# A helical minibinder against a Shewanella protein kinase

A tryptophan lay among aliphatic side chains and scattered acidic groups on the helical surface of the target, a protein kinase from Shewanella. An 81-residue minibinder met this surface with its first two helices. All structures and binding effects described here came from computation, not measurement.

Target sequence: MDSTIYLKQDYLIKHYCCQEEMWREWQAVNACYSACIQKAISIDEHKLVIYLEYYPDSRSLNELKEHEIDLWVFVLPKVIDAIAHCHQQGWVHGDIKPSNILFNETLGIVRLIDFGASNPIGTNRNALNKWQLTPMFSSENQKLGVGYVEEEDDWYALAKMMQQVEGKLLGKI

Starting binder: MSRRRRRRRRRNRRRLRRAWRLIIRILQTGSSSAREELRDALDDYWNTVSSADDDDDDDDEEEEEALEKLLDALERLLADA

Co-folded model of the target and the binder:
């Protein structure tokens, strides 16, 4: 069962259906803490919620227009850094896609959001909830639920995202 | 915009598309070391082109050279993989 998220004034509330999912995401976000990761403000384990920063001055990479291909070139090394940072902390993001990557044009930074699919590197996939993946950006092993959570899951997703961008934006030159 | 400038922009877009495809291949097959080198090459490229965006004609030559340097780096990374 999926979590729900909603905006309250100037922060986000993400509600979970069970303690295990809430604590796993809390662990991932705090282990990966940096300027390129959505900040988790606080947790209320009794209400099963995490309070998250809201970034009104950012837009997702899903919102970039066809004429903004130069911005894709600008953000790409920052996305690579953010993913590599999570892996260096021992975590796989698990759901890399344009809507989960925010870009703040004023500050020139990206942020990864939604660590709901995140697991430690080496986690056996047979224990995971498979409905928390995005099939278009997921490897065959992720979709089948076989093997172990690995860094390549995120690089596969990024490559798929870049293939999508190439076909839509660069193929029209 | 002049015809010469339009032709240069078209050529640079085709070269950027080639670089994009090389990047995809590096992400699909590369080691963590290759990805670190990829990230450094992209940073070098962007730092060069962003510092040269003062609407100077000499800046166009620097951008072309930066893109050639990026392509050479990407091709080397794939050859070593």
């Amino acid at each position: 069962m999926d979590s729900t998220i909603y905006l309250k004034q100037d922060y986000l509330i993400k509600h979970y259906c069970c303690q295990e999912e809430m604590w796993r995401e809390w662990q991932a976000v705090n282990a990966c803490y940096s300027a390129c990761i959505q900040k988790a403000i606080s947790i209320d384990e009794h209400k099963l919620v995490i309070y998250l920063e809201y970034y009104p001055d950012s837009r997702s990479l899903n919102e970039l227009k066809e004429h903004e291909i130069d911005l894709w070139v600008f953000v790409l090394p920052k996305v690579i850094d953010a993913i590599a940072h999570c892996h260096q902390q021992g975590w796989v993001h698990g759901d890399i896609k344009p809507s989960n990557i925010l870009f703040n044009e004023t500050l020139g930074i990206v942020r990864l959001i939604d660590f709901g699919a995140s697991n430690p590197i080496g986690t056996n996939r047979n224990a995971l909830n498979k409905w928390q993946l995005t099939p278009m950006f997921s490897s065959e092993n992720q979709k089948l639920g076989v093997g172990y959570v690995e860094e390549e899951d995120d690089w596969y997703a990024l490559a798929k995202m870049m293939q999508q961008v190439e076909g839509k934006l660069l193929g029209k030159i | 915009m002049s015809r010469r400038r339009r032709r240069r922009r078209r050529r640079n877009r085709r070269r950027l598309r080639r670089a994009w495809r090389l990047i995809i291949r590096i992400l699909q097959t590369g080691s963590s070391s290759a990805r670190e080198e990829l990230r450094d090459a992209l940073d070098d490229y962007w730092n060069t082109v962003s510092s040269a965006d003062d609407d100077d004609d000499d800046d166009d030559e620097e951008e072309e050279e930066a893109l050639e340097k990026l392509l050479d780096a990407l091709e080397r990374l794939l050859a070593d993989a």

Each trial was compared with the parent, the best design up to that point.

## The first helix and its neighbours

The first trial put threonine in place of binder Ile24, which touched target Met162 and Gln163, and phenylalanine in place of binder Leu70, which had no steady target contact. The predicted verdict was beneficial, and this design became the parent. Thr24 lay against target Ala159 and Gln163, while Phe70 stayed off the interface. A small polar group may have suited the glutamine, but neither swap was tested alone.

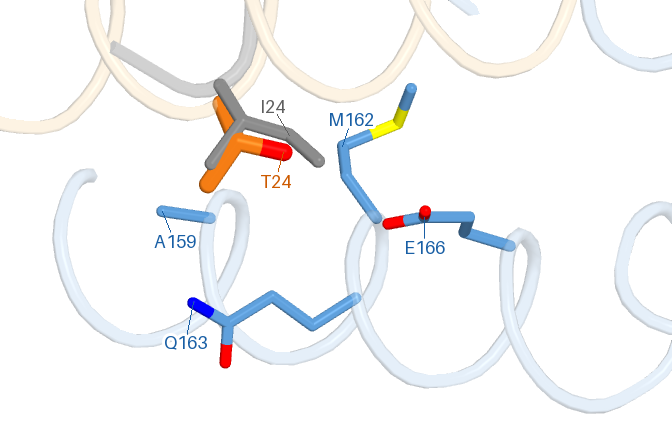
Threonine in place of Ile24 near target Ala159, Met162 and Gln163, with the old side chain gray, the new one orange and target residues blue. Dashes in these pictures mark polar contacts in a single prediction; the text follows the consensus of the predictions, so the two can differ.

Next came isoleucine in place of binder Arg13, valine in place of Thr24 and leucine in place of Arg39. Arg13 had hydrogen-bonded to the backbone of target Leu169, and Arg39 had formed a salt bridge with target Asp81. Predicted engagement was severely impaired. Both links disappeared, along with the hydroxyl at position 24, suggesting that hydrocarbon was a poor substitute at one or more of these positions.

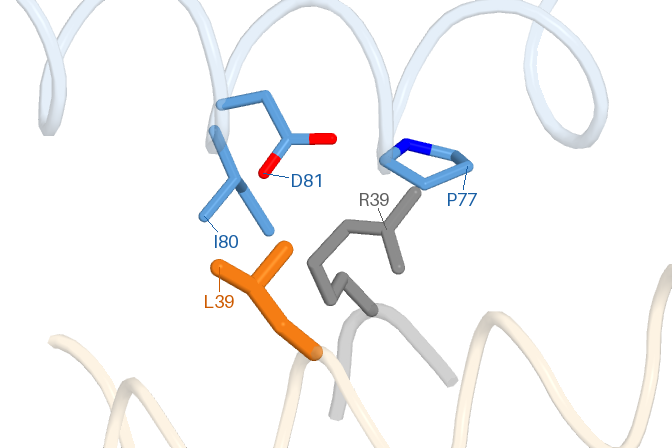
Leucine in place of Arg39, with target Pro77, Ile80 and Asp81.

Valine in place of binder Arg17, a salt-bridge partner of target Glu166, was paired with methionine in place of Leu27, which touched target Leu158 and Ala159. Little change in affinity was predicted, and the parent stayed. Val17 met target Leu169, and Met27 kept the Leu158 contact. The lost salt bridge therefore seemed dispensable.

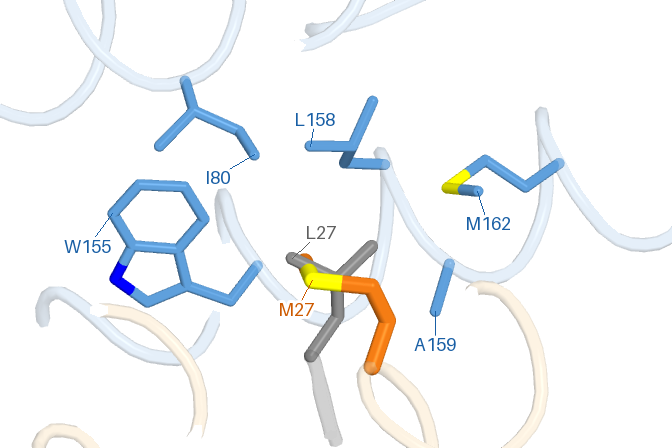
Methionine in place of Leu27, with target Trp155, Leu158 and Ala159.

Aspartate in place of binder Thr24 and valine in place of Leu27 altered two residues resting on target Ala159. The computed verdict was strongly detrimental. Asp24 hydrogen-bonded to target Gln163 and Val27 touched Trp155 and Leu158, but neither reached Ala159. The new bond may not have repaid the cost of partly burying a charge and shortening the leucine.

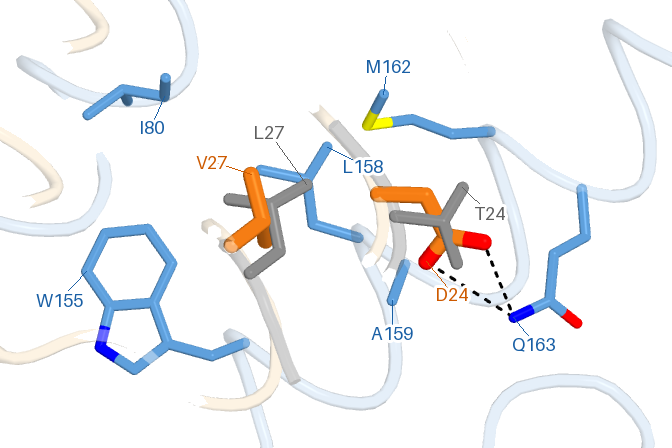
Valine in place of Leu27 and aspartate in place of Thr24, with target Trp155, Leu158, Ala159 and Gln163.

## Where the two helices met the target

Glutamate in place of binder Gln28, beside target Ala159, came with arginine in place of Leu38, which rested on target Ile80. Binding was expected to suffer greatly. The variant could not be placed reliably on the target, so its contacts were unknown. Both swaps brought charge toward nonpolar surface, a plausible cause.

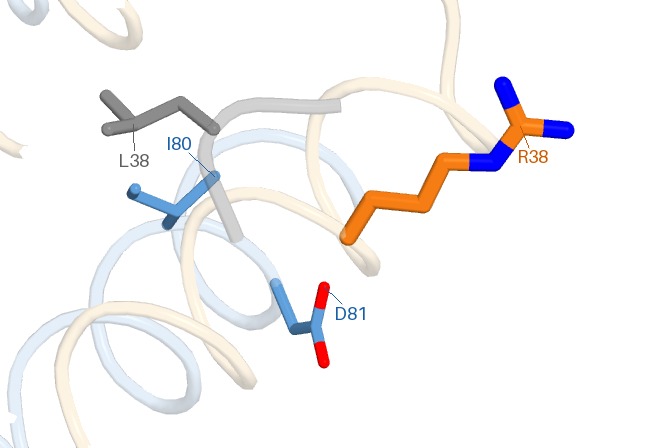
Arginine in place of Leu38 near target Ile80 and Asp81, with the variant laid onto the parent's pose.

Another trial used methionine in place of binder Leu38 and arginine in place of Leu42, which covered target Leu76 and Pro77. The prediction flagged a large affinity loss, again without a dependable bound arrangement. Arginine was the likelier culprit, since a hydrophobic patch offers its charge no substitute for water.

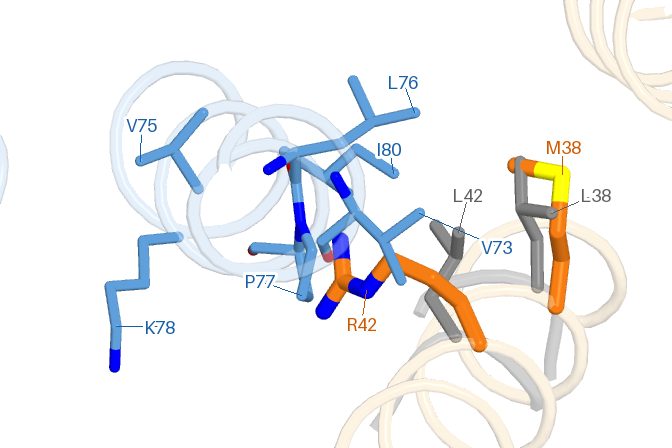
Arginine in place of Leu42 and methionine in place of Leu38 near target Leu76, Pro77 and Ile80, with the variant laid onto the parent's pose.

Tyrosine in place of binder Arg13, the partner of the target Leu169 backbone, accompanied methionine in place of Ile23, which touched target Leu76 and Met162. The predicted effect was inconsequential, leaving the parent unchanged. Tyr13 met target Ile173, and the similarly hydrophobic Met23 kept both contacts. Arg13's hydrogen bond was apparently not essential.

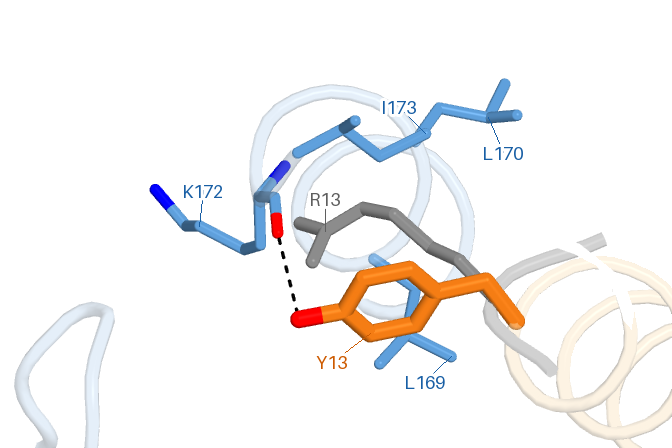
Tyrosine in place of Arg13, with target Leu169, Leu170 and Ile173.

Alanine in place of binder Arg13 was combined with threonine in place of Leu27, by target Leu158 and Ala159, and histidine in place of Arg35, on target Trp155. Modelled engagement was greatly weakened. His35 stayed on the tryptophan, but Ala13 only grazed target Ile69 and Thr27 only brushed Ala159 and Met162. The shorter side chains probably left surface uncovered.

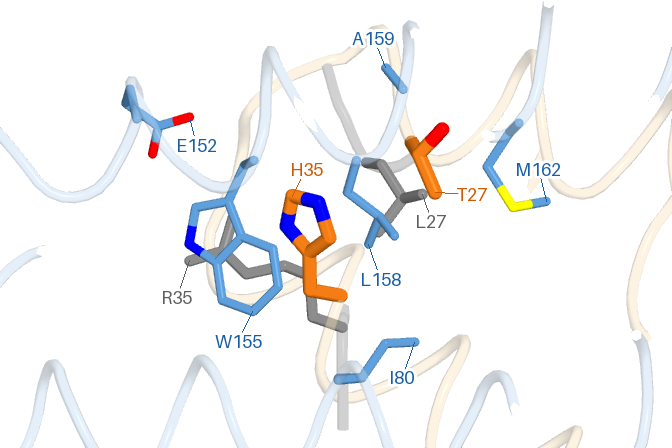
Threonine in place of Leu27 and histidine in place of Arg35, with target Trp155, Leu158 and Ala159.

The following trial put leucine in place of binder Arg13 and phenylalanine in place of Leu16, both neighbours of target Leu170, plus lysine in place of Leu42, over target Leu76 and Pro77. A steep drop in affinity was predicted. The binder shifted, with Leu13 and Phe16 meeting target Val73 and Lys42 forming a salt bridge to Asp81. That bridge seemingly could not replace the original nonpolar packing, including binder Leu38's hold on target Ile80.

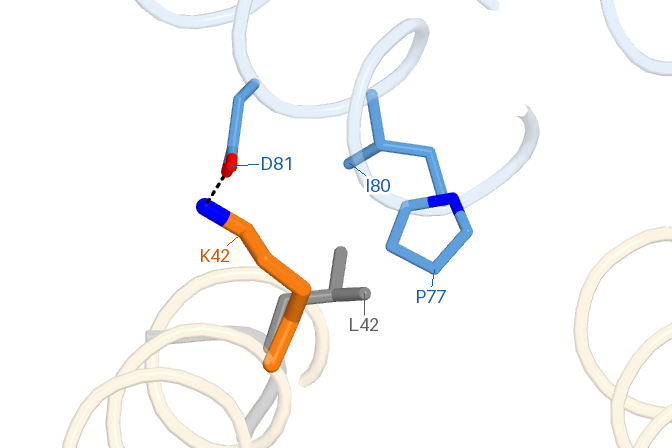
Lysine in place of Leu42 near target Pro77, Ile80 and Asp81, with the old binder laid onto the new pose.

Phenylalanine in place of binder Arg35, on target Trp155, was tried with glutamate in place of Leu42, on target Leu76 and Pro77. The computed effect was severely detrimental. Phe35 still touched the tryptophan, whereas Glu42 kept only Pro77. Together with the arginine and lysine variants, this suggested that position 42 disfavored either charge.

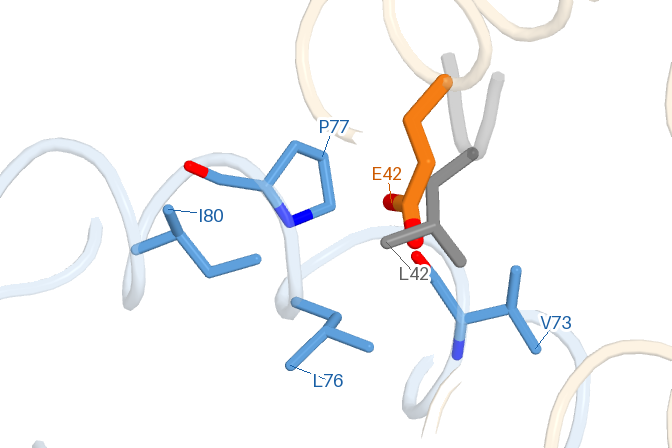
Glutamate in place of Leu42, with target Val73, Leu76, Pro77 and Ile80.

## The flanks of the interface

Tyrosine in place of binder Leu16 and isoleucine in place of Leu38 changed the residues touching target Leu170 and Ile80, respectively. Predicted engagement was impaired. Tyr16 found no stable partner, and Ile38 scarcely reached Ile80. Shape probably mattered, since isoleucine has leucine's size but branches nearer the backbone.

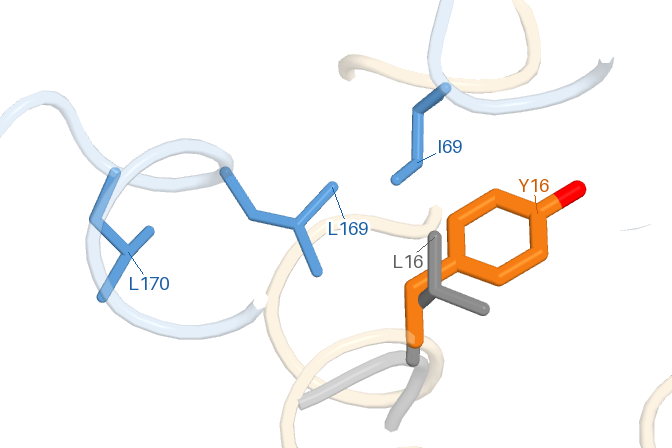
Tyrosine in place of Leu16, with target Ile69, Leu169 and Leu170.

Then came alanine in place of binder Arg17, lysine in place of Arg39 and glutamate in place of Asp43. The arginines had paired with target Glu166 and Asp81, respectively, and Asp43 had touched target Pro77. An affinity gain was predicted, so all three swaps passed into a new parent. Lys39 and Glu43 preserved the earlier contacts, while Ala17 gave up its salt bridge and touched target Leu169 and Leu170. Binder Arg13, Leu16 and Trp20 also gained packing against Leu169, which may have helped, though no swap was isolated.

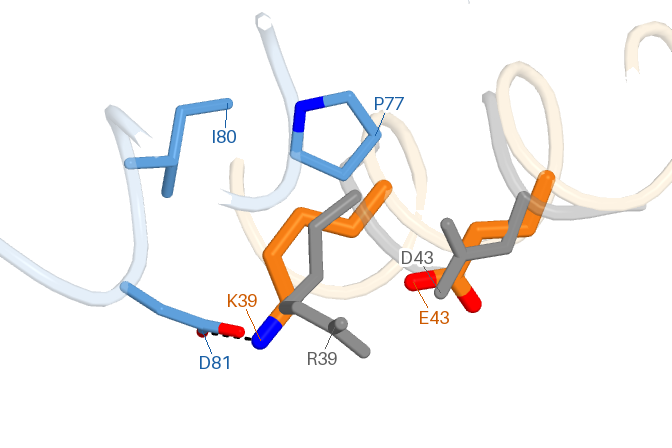
Lysine in place of Arg39 and glutamate in place of Asp43, with target Pro77, Ile80 and Asp81.

## Around the target's tryptophans

Tyrosine in place of binder Trp20 was paired with lysine in place of Arg35, on target Trp155. Trp20 had contacted target Trp72, Val73, Met162, Val165, Glu166 and Leu169. The predicted verdict was neutral, and the parent was retained. Tyr20 lost Trp72 but kept most neighbours and hydrogen-bonded to the Val73 backbone, perhaps compensating for its smaller ring. Lys35 remained on Trp155.

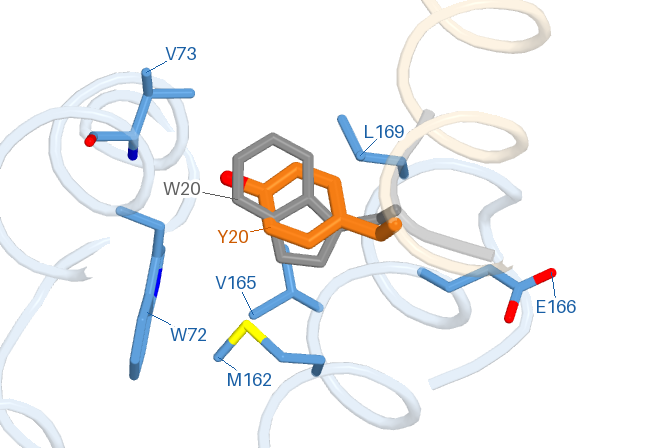
Tyrosine in place of Trp20, with target Trp72, Val73, Met162, Val165, Glu166 and Leu169.

Lysine in place of binder Arg35 returned, with methionine in place of Glu36, near the like-charged target Asp81, and proline in place of Asp54, a loop residue off the interface. Engagement was expected to be preserved, so the parent stood. Lys35 again met target Trp155, and Met36 lightly touched Ile80, Asp81 and Ala84. Removing the like charge brought no evident benefit.

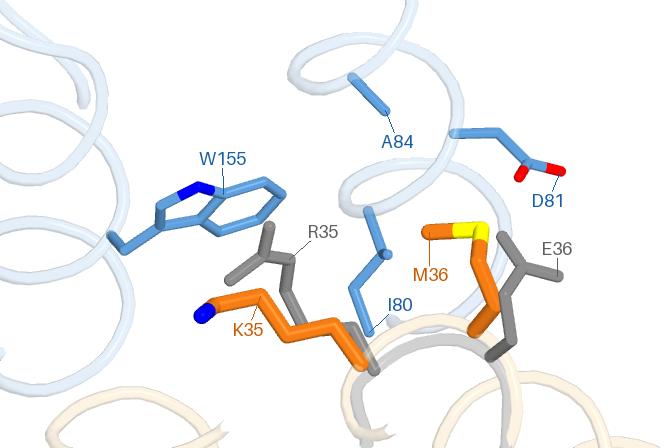
Lysine in place of Arg35 and methionine in place of Glu36, with target Ile80, Asp81, Ala84 and Trp155.

Tyrosine in place of binder Trp20, beside target Trp72, was then combined with glutamine in place of Arg35, on target Trp155, and phenylalanine in place of Lys39, the partner of target Asp81. The prediction flagged a major affinity loss, and no trustworthy complex emerged. Because Tyr20 had been tolerated earlier, suspicion fell on the swaps that removed positive charge.

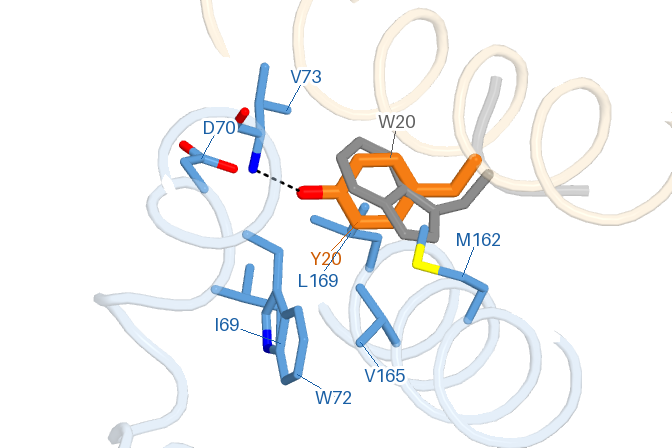
Tyrosine in place of Trp20, with target Trp72, Val73, Met162 and Leu169.

A further trial put phenylalanine in place of binder Arg14, which lacked steady target contact, tyrosine in place of Arg21, salt-bridged to target Glu166, and tryptophan in place of Leu42, on target Val73, Leu76 and Pro77. The computed verdict was strongly detrimental, with the binder's position left uncertain. Crowding by Trp42 or loss of the salt bridge could have been responsible.

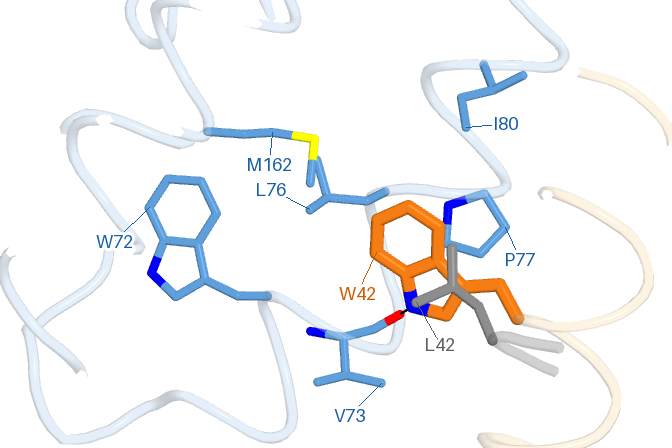
Tryptophan in place of Leu42, with target Val73, Leu76, Pro77 and Ile80.

## The interface as a whole

The best design carried Ala17, Thr24, Lys39, Glu43 and Phe70. It was predicted to bind better than the starting binder, with a confidently modelled interface.

Final binder: MSRRRRRRRRRNRRRLARAWRLITRILQTGSSSAREELKDALEDYWNTVSSADDDDDDDDEEEEEALEKFLDALERLLADA

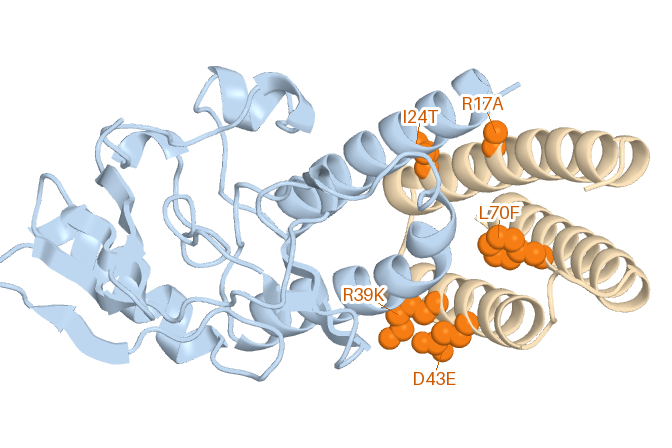
The final complex, with the target pale blue, the binder pale orange and side chains differing from the start as orange spheres.

The predictions favored a hydrophobic centre. Binder position 20 suited tryptophan or tyrosine against target Met162 and Val165, and position 23 took isoleucine or methionine by Leu76. Position 27 took leucine or methionine by target Leu158. Leucine was preferred at binder positions 16, 38 and 42, facing target Leu169, Ile80 and the Leu76–Pro77 patch, while binder Tyr45 and Trp46 covered target Val73.

Around this centre, the favored designs kept binder Arg21 by target Glu166, arginine or lysine at 39 by Asp81, and arginine or lysine at 35 on Trp155. Small residues fitted binder positions 17 and 24. Because swaps always came in groups, these preferences remained inferences. The predictions argued against charge at binder positions 24, 38 or 42, a bulky ring at 16 or 42, shortening Leu27, and removing the positive charge at 35 or 39.